The target, a C-type lectin domain-containing protein from Iguania: MEKLVYFGVCLLGCLAFCPTAEGARNRSLALPRSRCPPGAFYFQKMCYEYLKESASWQDAEVSCQYWRKGNLASILNEVEGAVISSYAKSVSSEKTAWIGLNAITLPEKLFWMWSDGSEYIPGSQLWDKRTPDTMISDNKCITLINLQKPNEKSRWKQTCCSDKRNYICKYKAAF

The starting design, an 80-residue minibinder: SAEANLIRIAYLIILWASPDQKKKVSEAYEEFIKGGSSDPAAIAKMLSDLEKLIDEVEASNPNSASAMKKARAFAEKVKQ

Predicted starting complex, target first:
Amino acid sequence: MEKLVYFGVCLLGCLAFCPTAEGARNRSLALPRSRCPPGAFYFQKMCYEYLKESASWQDAEVSCQYWRKGNLASILNEVEGAVISSYAKSVSSEKTAWIGLNAITLPEKLFWMWSDGSEYIPGSQLWDKRTPDTMISDNKCITLINLQKPNEKSRWKQTCCSDKRNYICKYKAAF
Amino acid sequence: SAEANLIRIAYLIILWASPDQKKKVSEAYEEFIKGGSSDPAAIAKMLSDLEKLIDEVEASNPNSASAMKKARAFAEKVKQ
Repeated sequence: MEKLVYFGVCLLGCLAFCPTAEGARNRSLALPRSRCPPGAFYFQKMCYEYLKESASWQDAEVSCQYWRKGNLASILNEVEGAVISSYAKSVSSEKTAWIGLNAITLPEKLFWMWSDGSEYIPGSQLWDKRTPDTMISDNKCITLINLQKPNEKSRWKQTCCSDKRNYICKYKAAF
Repeated sequence: SAEANLIRIAYLIILWASPDQKKKVSEAYEEFIKGGSSDPAAIAKMLSDLEKLIDEVEASNPNSASAMKKARAFAEKVKQ
């Protein structure tokens, strides 16, 4: 008889401490829709996403295609370069990241192109020193540098395509 | 230009190609330059060679599918 009263009070006391949780469960909470996934940056109908995953240039390109239907990031003008640099510096965990610029070798010719199919326009001021020459080299893939240097521009540097680096994907925004 | 689109196709093929397939692209390019990069017959021949290579690369490397789709779109631009 005494146990029934004791048992009932204990159960009611425990349940009384959680009424707000039930109220929250009954409400429709719609989070604001974002143009890009969390951790990605929106610019001009595109998302740019820094991936904290080290891969070769080509494996990084596969990763960008697979999970977002995108590519390694192209940088088609100085404004896009500045925006990507600012974003990448704010999120990067390493000094460098892959971008989508590389070269192929045809007989006596070197052709630079963005992996998304965009044309390479020579003479970008974003190169670290000077544009790549026409001489054949294993250093045919391009990384952003200076990602851990807040007061320096991120620039383009030629390096070995097999190096494993974090990378930046570019893909269409949701809206 | 037709030449610019042929180079874009060659780029996309070489990105995913085996060493033998890269050699075939190089050979097609050499023939193309010999024939004259503005000559309609040379353009058509290089396009035909590259279209066969698109099919070969896609068959041998499944990761190339997106790139080969883009390469086919450039091939259609050459035909216009």

The site on the target spans a helical face (Trp57, Gln58, Glu61, Val62, Gln65), strands bearing Asn102, Ile104, Leu106, Phe111 and Met113, and loop residues including Pro107 and Ser115 through Gly117. Every structure and outcome here is computed, with interfaces scored in models and nothing measured. Each trial edits the parent sequence, the best binder so far.

What does p.Ala10Thr + p.Tyr29His do across the binder's first two helices?

Prediction: The pair ranks worse and is dropped. Ala10 only grazes the target's Ile104, whereas threonine rests against its Leu106. At position 29, histidine keeps the target's Leu106 but loses Pro107. The smaller, more polar ring may cover this nonpolar patch less well, though either edit could be responsible.

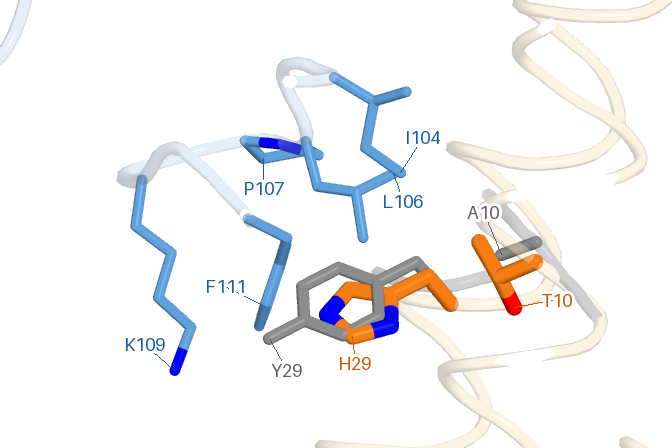
The edits p.Ala10Thr + p.Tyr29His near the target's Ile104, Leu106 and Pro107, with old side chains gray, new ones orange and target residues blue. The close-ups each come from a single predicted structure, whose polar contacts are dashed; only those that persist from model to model count as bonds in the text.

How does p.Ile14Val, one carbon shorter, fare in helix 1?

Prediction: The score is essentially unchanged, so Ile14 stays. Both branched side chains lie against the target's Ile104, suggesting the extra carbon adds little.

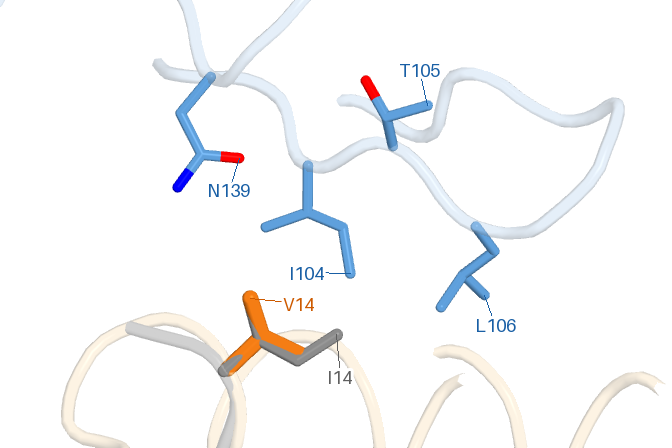
The p.Ile14Val edit beside the target's Ile104, Thr105 and Leu106.

What happens when p.Ile7Gln puts an amide in helix 1?

Prediction: The edit is superior by the score and enters the parent sequence. Glutamine leans on the target's Phe111, as isoleucine does. Elsewhere, binder Tyr11 gains contact with that same ring, and binder Phe74 meets the target's Met113. The benefit may therefore come from how neighboring side chains settle.

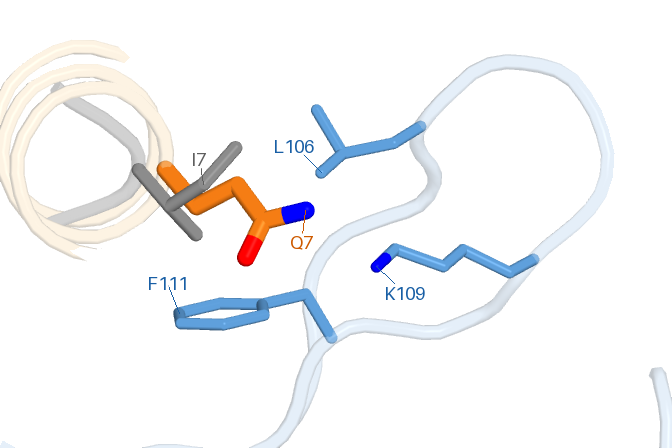
The p.Ile7Gln edit with the target's Leu106, Lys109 and Phe111.

And p.Tyr29Arg, which trades a ring for a positive charge in helix 2?

Prediction: It ranks far worse and is discarded. Arginine still touches the target's Leu106 and Pro107, so the contacts alone do not explain the fall. A broad, uncharged ring plausibly suits these nonpolar partners better, which would also fit the histidine result.

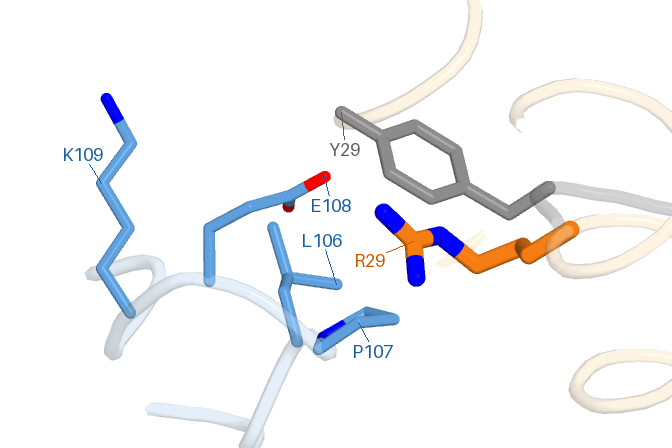
The p.Tyr29Arg edit alongside the target's Leu106, Pro107, Glu108 and Lys109.

What does p.Ile14Val do now that the binder carries Gln7?

Prediction: The ranking again holds about level, and the parent sequence stands. Valine preserves isoleucine's contact with the target's Ile104.

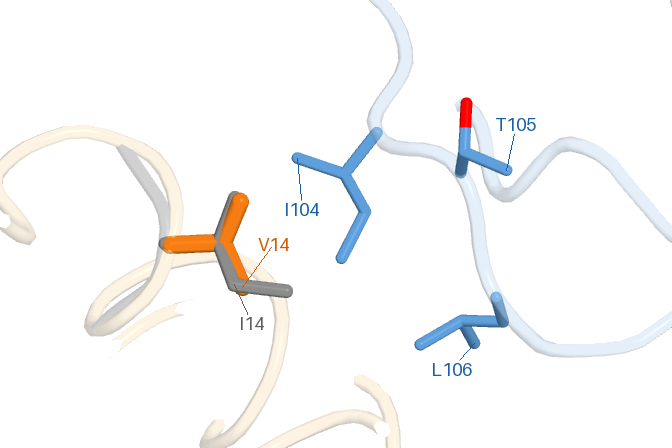
The p.Ile14Val edit facing the target's Ile104, Thr105 and Leu106.

How do the larger rings of p.Tyr11Trp + p.Phe74Trp fare in helices 1 and 4?

Prediction: The pair is predicted to destabilize the complex greatly and is set aside. Tyr11 hydrogen-bonds to the target's Asn102 and Met113 backbone. Tryptophan keeps the surrounding packing but replaces those bonds with one to the Asn102 backbone. At position 74, packing against the target's Met113 dwindles to a graze, and binder Trp16 and Lys70 also shift their contacts. The rings may be too bulky, but their effects cannot be separated.

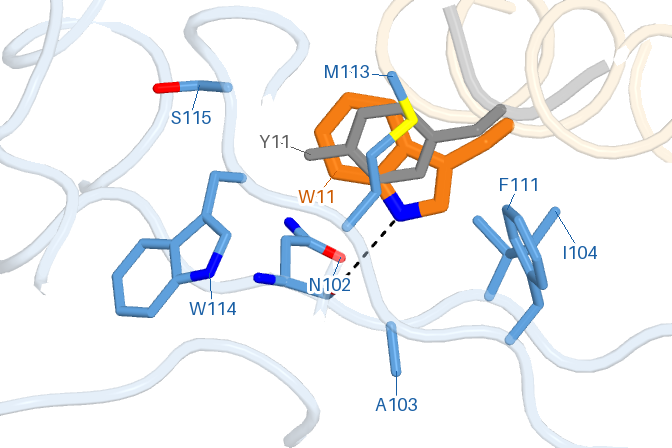
The p.Tyr11Trp edit among the target's Asn102, Ile104, Phe111, Met113 and Ser115.

What about p.Tyr11Val + p.Ser26Met, shrinking one side chain and lengthening another?

Prediction: This design is far inferior by the score, and neither edit is kept. Valine still touches the target's Ile104, Phe111 and Met113, but forfeits tyrosine's hydrogen bonds and its reach to Asn102, Trp114 and Ser115. Binder Phe74 also loses its contact. In helix 2, methionine covers the target's Leu106 and Pro107, where serine only brushes Pro107. Losing tyrosine is the likelier cause, although it is not tested alone.

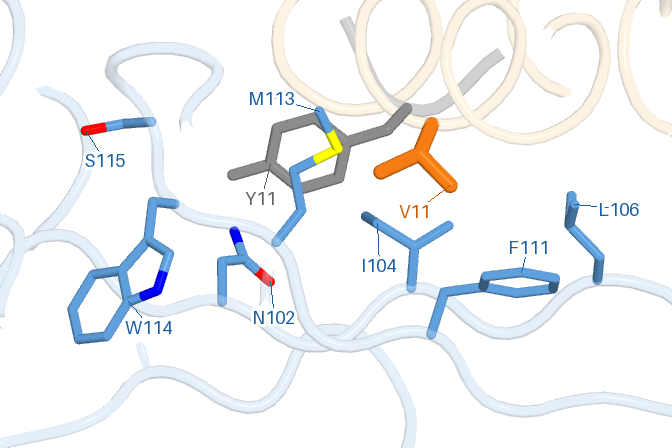
The p.Tyr11Val edit amid the target's Asn102, Ile104, Phe111, Met113 and Trp114.

How does the interface respond to p.Leu15Tyr in helix 1?

Prediction: The design ranks much worse, so Leu15 remains. Leucine sits against the target's Trp57, with its backbone hydrogen-bonded to Gln58. Tyrosine keeps both, adds packing with the target's Asn102 and Ile104, and hydrogen-bonds to Asn102 and the Ala103 backbone. These gains leave the outcome unexplained. The ring may crowd a region that binder Tyr11 already occupies.

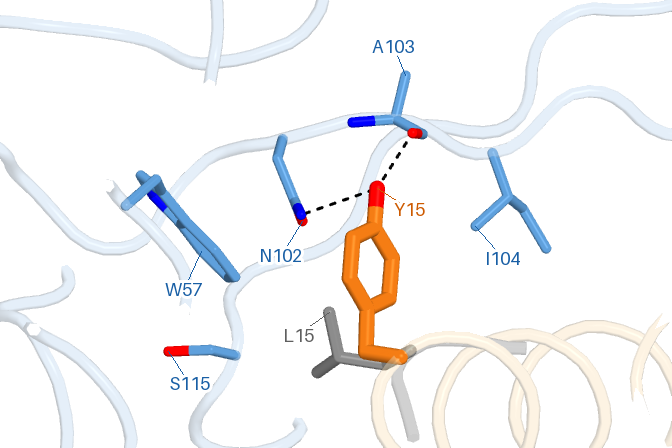
The p.Leu15Tyr edit near the target's Trp57, Asn102, Ala103 and Ile104.

What follows from p.Gln7Ile + p.Trp16Phe, both in helix 1?

Prediction: Together they are inferior by the score and are not retained. With isoleucine back, the contacts that binder Tyr11 and Phe74 gain under Gln7 disappear. Trp16 lies across the target's Glu61, Val62 and Gln65, while phenylalanine only skims that helix. Since the reversion undoes a favorable edit, phenylalanine's own effect is uncertain.

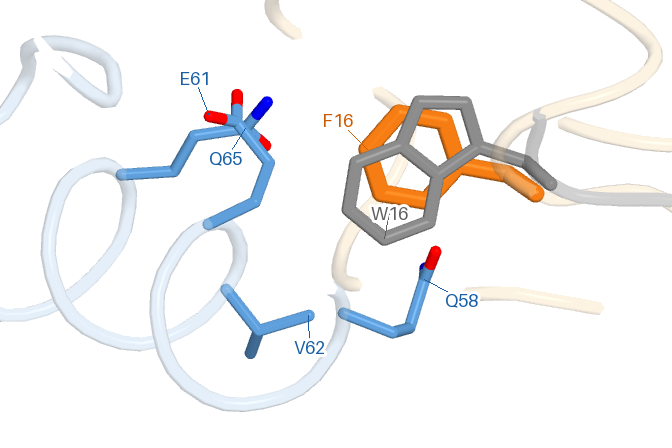
The p.Trp16Phe edit opposite the target's Gln58, Glu61, Val62 and Gln65.

What does p.Lys70Pro do in helix 4?

Prediction: It is predicted to destabilize the complex, and Lys70 stays. Lysine hydrogen-bonds to the target's Asn71 and Asp116 backbone and rests against Asp116. Proline makes no lasting contact and, lacking a backbone amide hydrogen, may also disturb the helix. A new hydrogen bond from binder Ser66 to the target's Gln65 apparently fails to compensate.

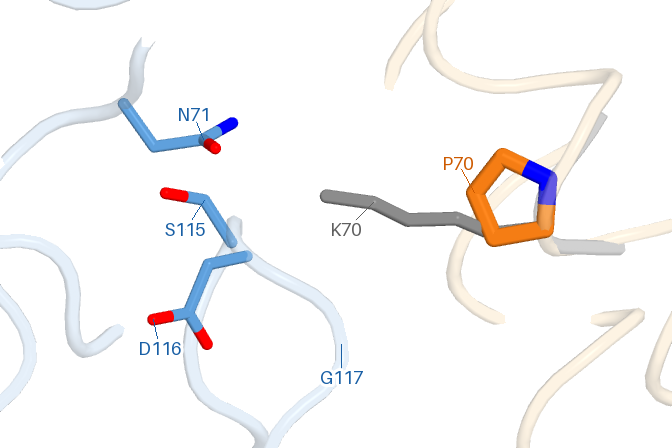
The p.Lys70Pro edit beside the target's Asn71, Ser115, Asp116 and Gly117.

And p.Phe74Asn, one turn along the same helix?

Prediction: The edit ranks worse and is left behind. Phenylalanine lies against the target's Met113, whereas the small, polar asparagine finds no stable partner. Methionine packs well with aromatic rings, so losing that pairing probably accounts for the decline.

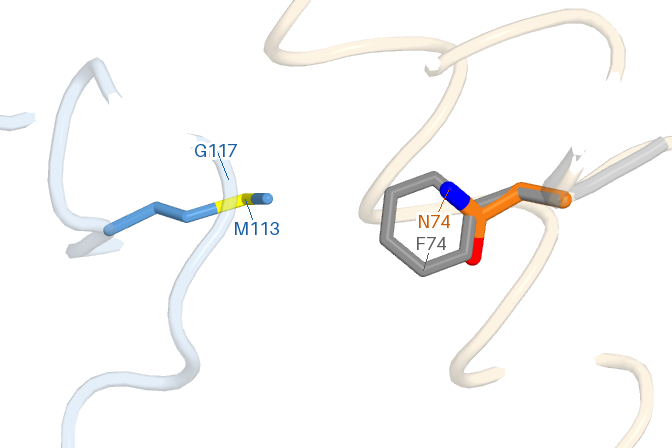
The p.Phe74Asn edit with the target's Met113 and Gly117.

What comes of reversing a charge in helix 2 with p.Glu30Lys?

Prediction: The score hardly moves, and the parent sequence keeps Glu30. Both side chains touch the target's Pro107, probably through their hydrocarbon stems, so the sign of the charge seems to matter little.

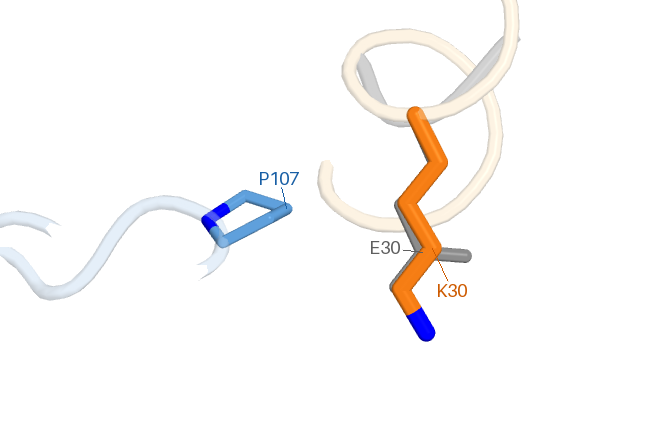
The p.Glu30Lys edit next to the target's Pro107.

How does p.Trp16Tyr + p.Ser26Asp fare across helices 1 and 2?

Prediction: The pair ranks better, and both edits join the parent sequence. Tyrosine exchanges tryptophan's broad packing for a hydrogen bond to the target's Gln65, which phenylalanine's ring could not form. Aspartate sits more firmly on the target's Pro107 than serine does. Binder Lys22 gains a hydrogen bond to the target's Thr105 backbone, while binder Lys70 loses its bond to the target's Asp116 backbone. Neither edit can take sole credit.

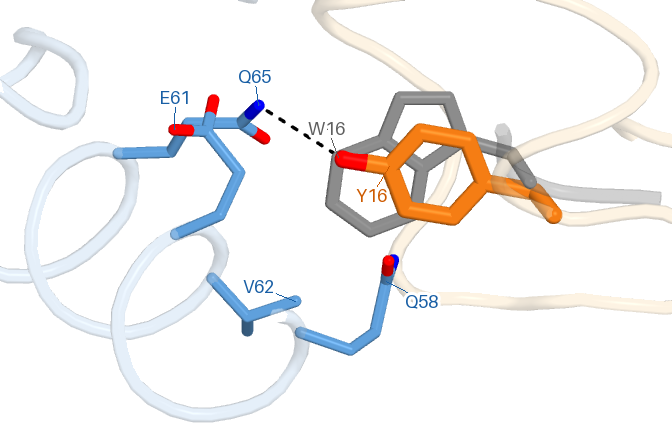
The p.Trp16Tyr edit facing the target's Gln58, Glu61, Val62 and Gln65.

What does an aromatic ring bring to helix 1 in p.Leu12Phe?

Prediction: The edit is expected to stabilize the complex and is carried forward. Leucine scarcely reaches the target's Ser115, while phenylalanine settles against its Met113 and Gly117. Glycine has no side chain, so it likely leaves room for a flat ring beside the methionine.

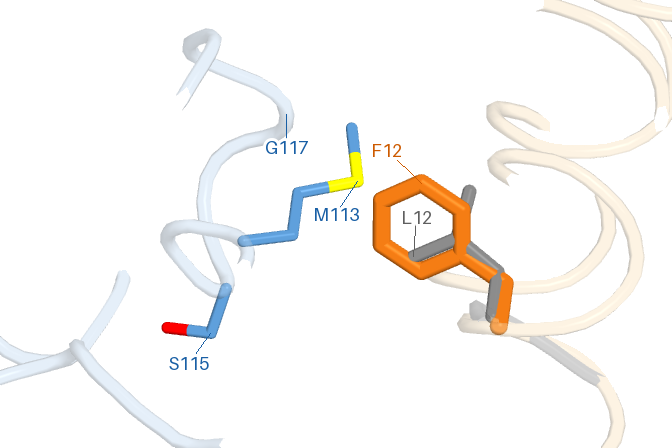
The p.Leu12Phe edit near the target's Met113, Ser115 and Gly117.

What happens when p.Asp26Glu lengthens the acid in helix 2?

Prediction: The design ranks about the same, so Asp26 stays. Either acid contacts the target's Pro107. With glutamate, binder Lys22 loses its hydrogen bond to the target's Thr105 backbone, which suggests that this bond contributes little.

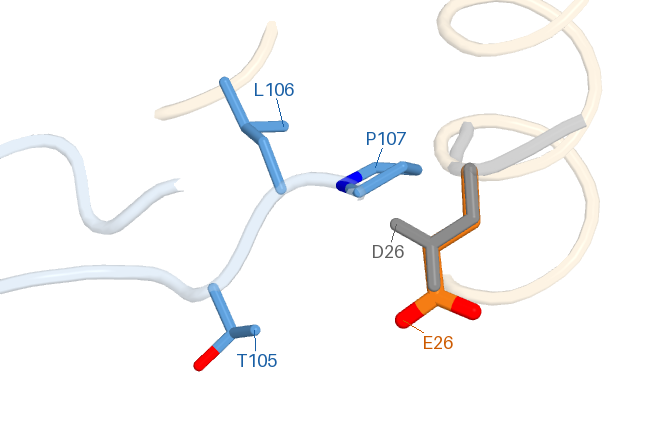
The p.Asp26Glu edit alongside the target's Thr105, Leu106 and Pro107.

The best design overall carries p.Ile7Gln + p.Leu12Phe + p.Trp16Tyr + p.Ser26Asp. It ranks far better than the start, and its interface is predicted with confidence.

Its sequence: SAEANLQRIAYFIILYASPDQKKKVDEAYEEFIKGGSSDPAAIAKMLSDLEKLIDEVEASNPNSASAMKKARAFAEKVKQ

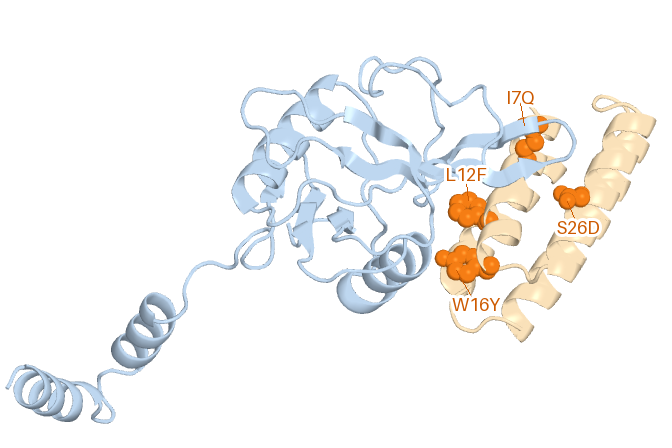
The whole final complex, with the target pale blue, the binder pale orange and side chains that differ from the start as orange spheres.

For this target, the predictions favor an interface centered on binder helix 1. Tyr11 packs among the target's Ile104, Phe111 and Met113 while hydrogen-bonding to Asn102 and the Met113 backbone. Nearby, binder Arg8 forms a salt bridge with the target's Glu119, though it is never varied.

The models prefer glutamine at binder position 7 against the target's Phe111, phenylalanine at 12 and 74 around its Met113, leucine at 15 against its Trp57, and tyrosine at 29 over its Leu106 and Pro107. Binder Tyr16 and Asp26 are favored as a pair. Position 14 accepts isoleucine or valine, 26 either acid, and 30 either charge.

The predictions argue against arginine at binder position 29, tyrosine at 15, proline at 70 and asparagine at 74. Replacing Tyr11 also looks risky, although that evidence comes only from paired edits.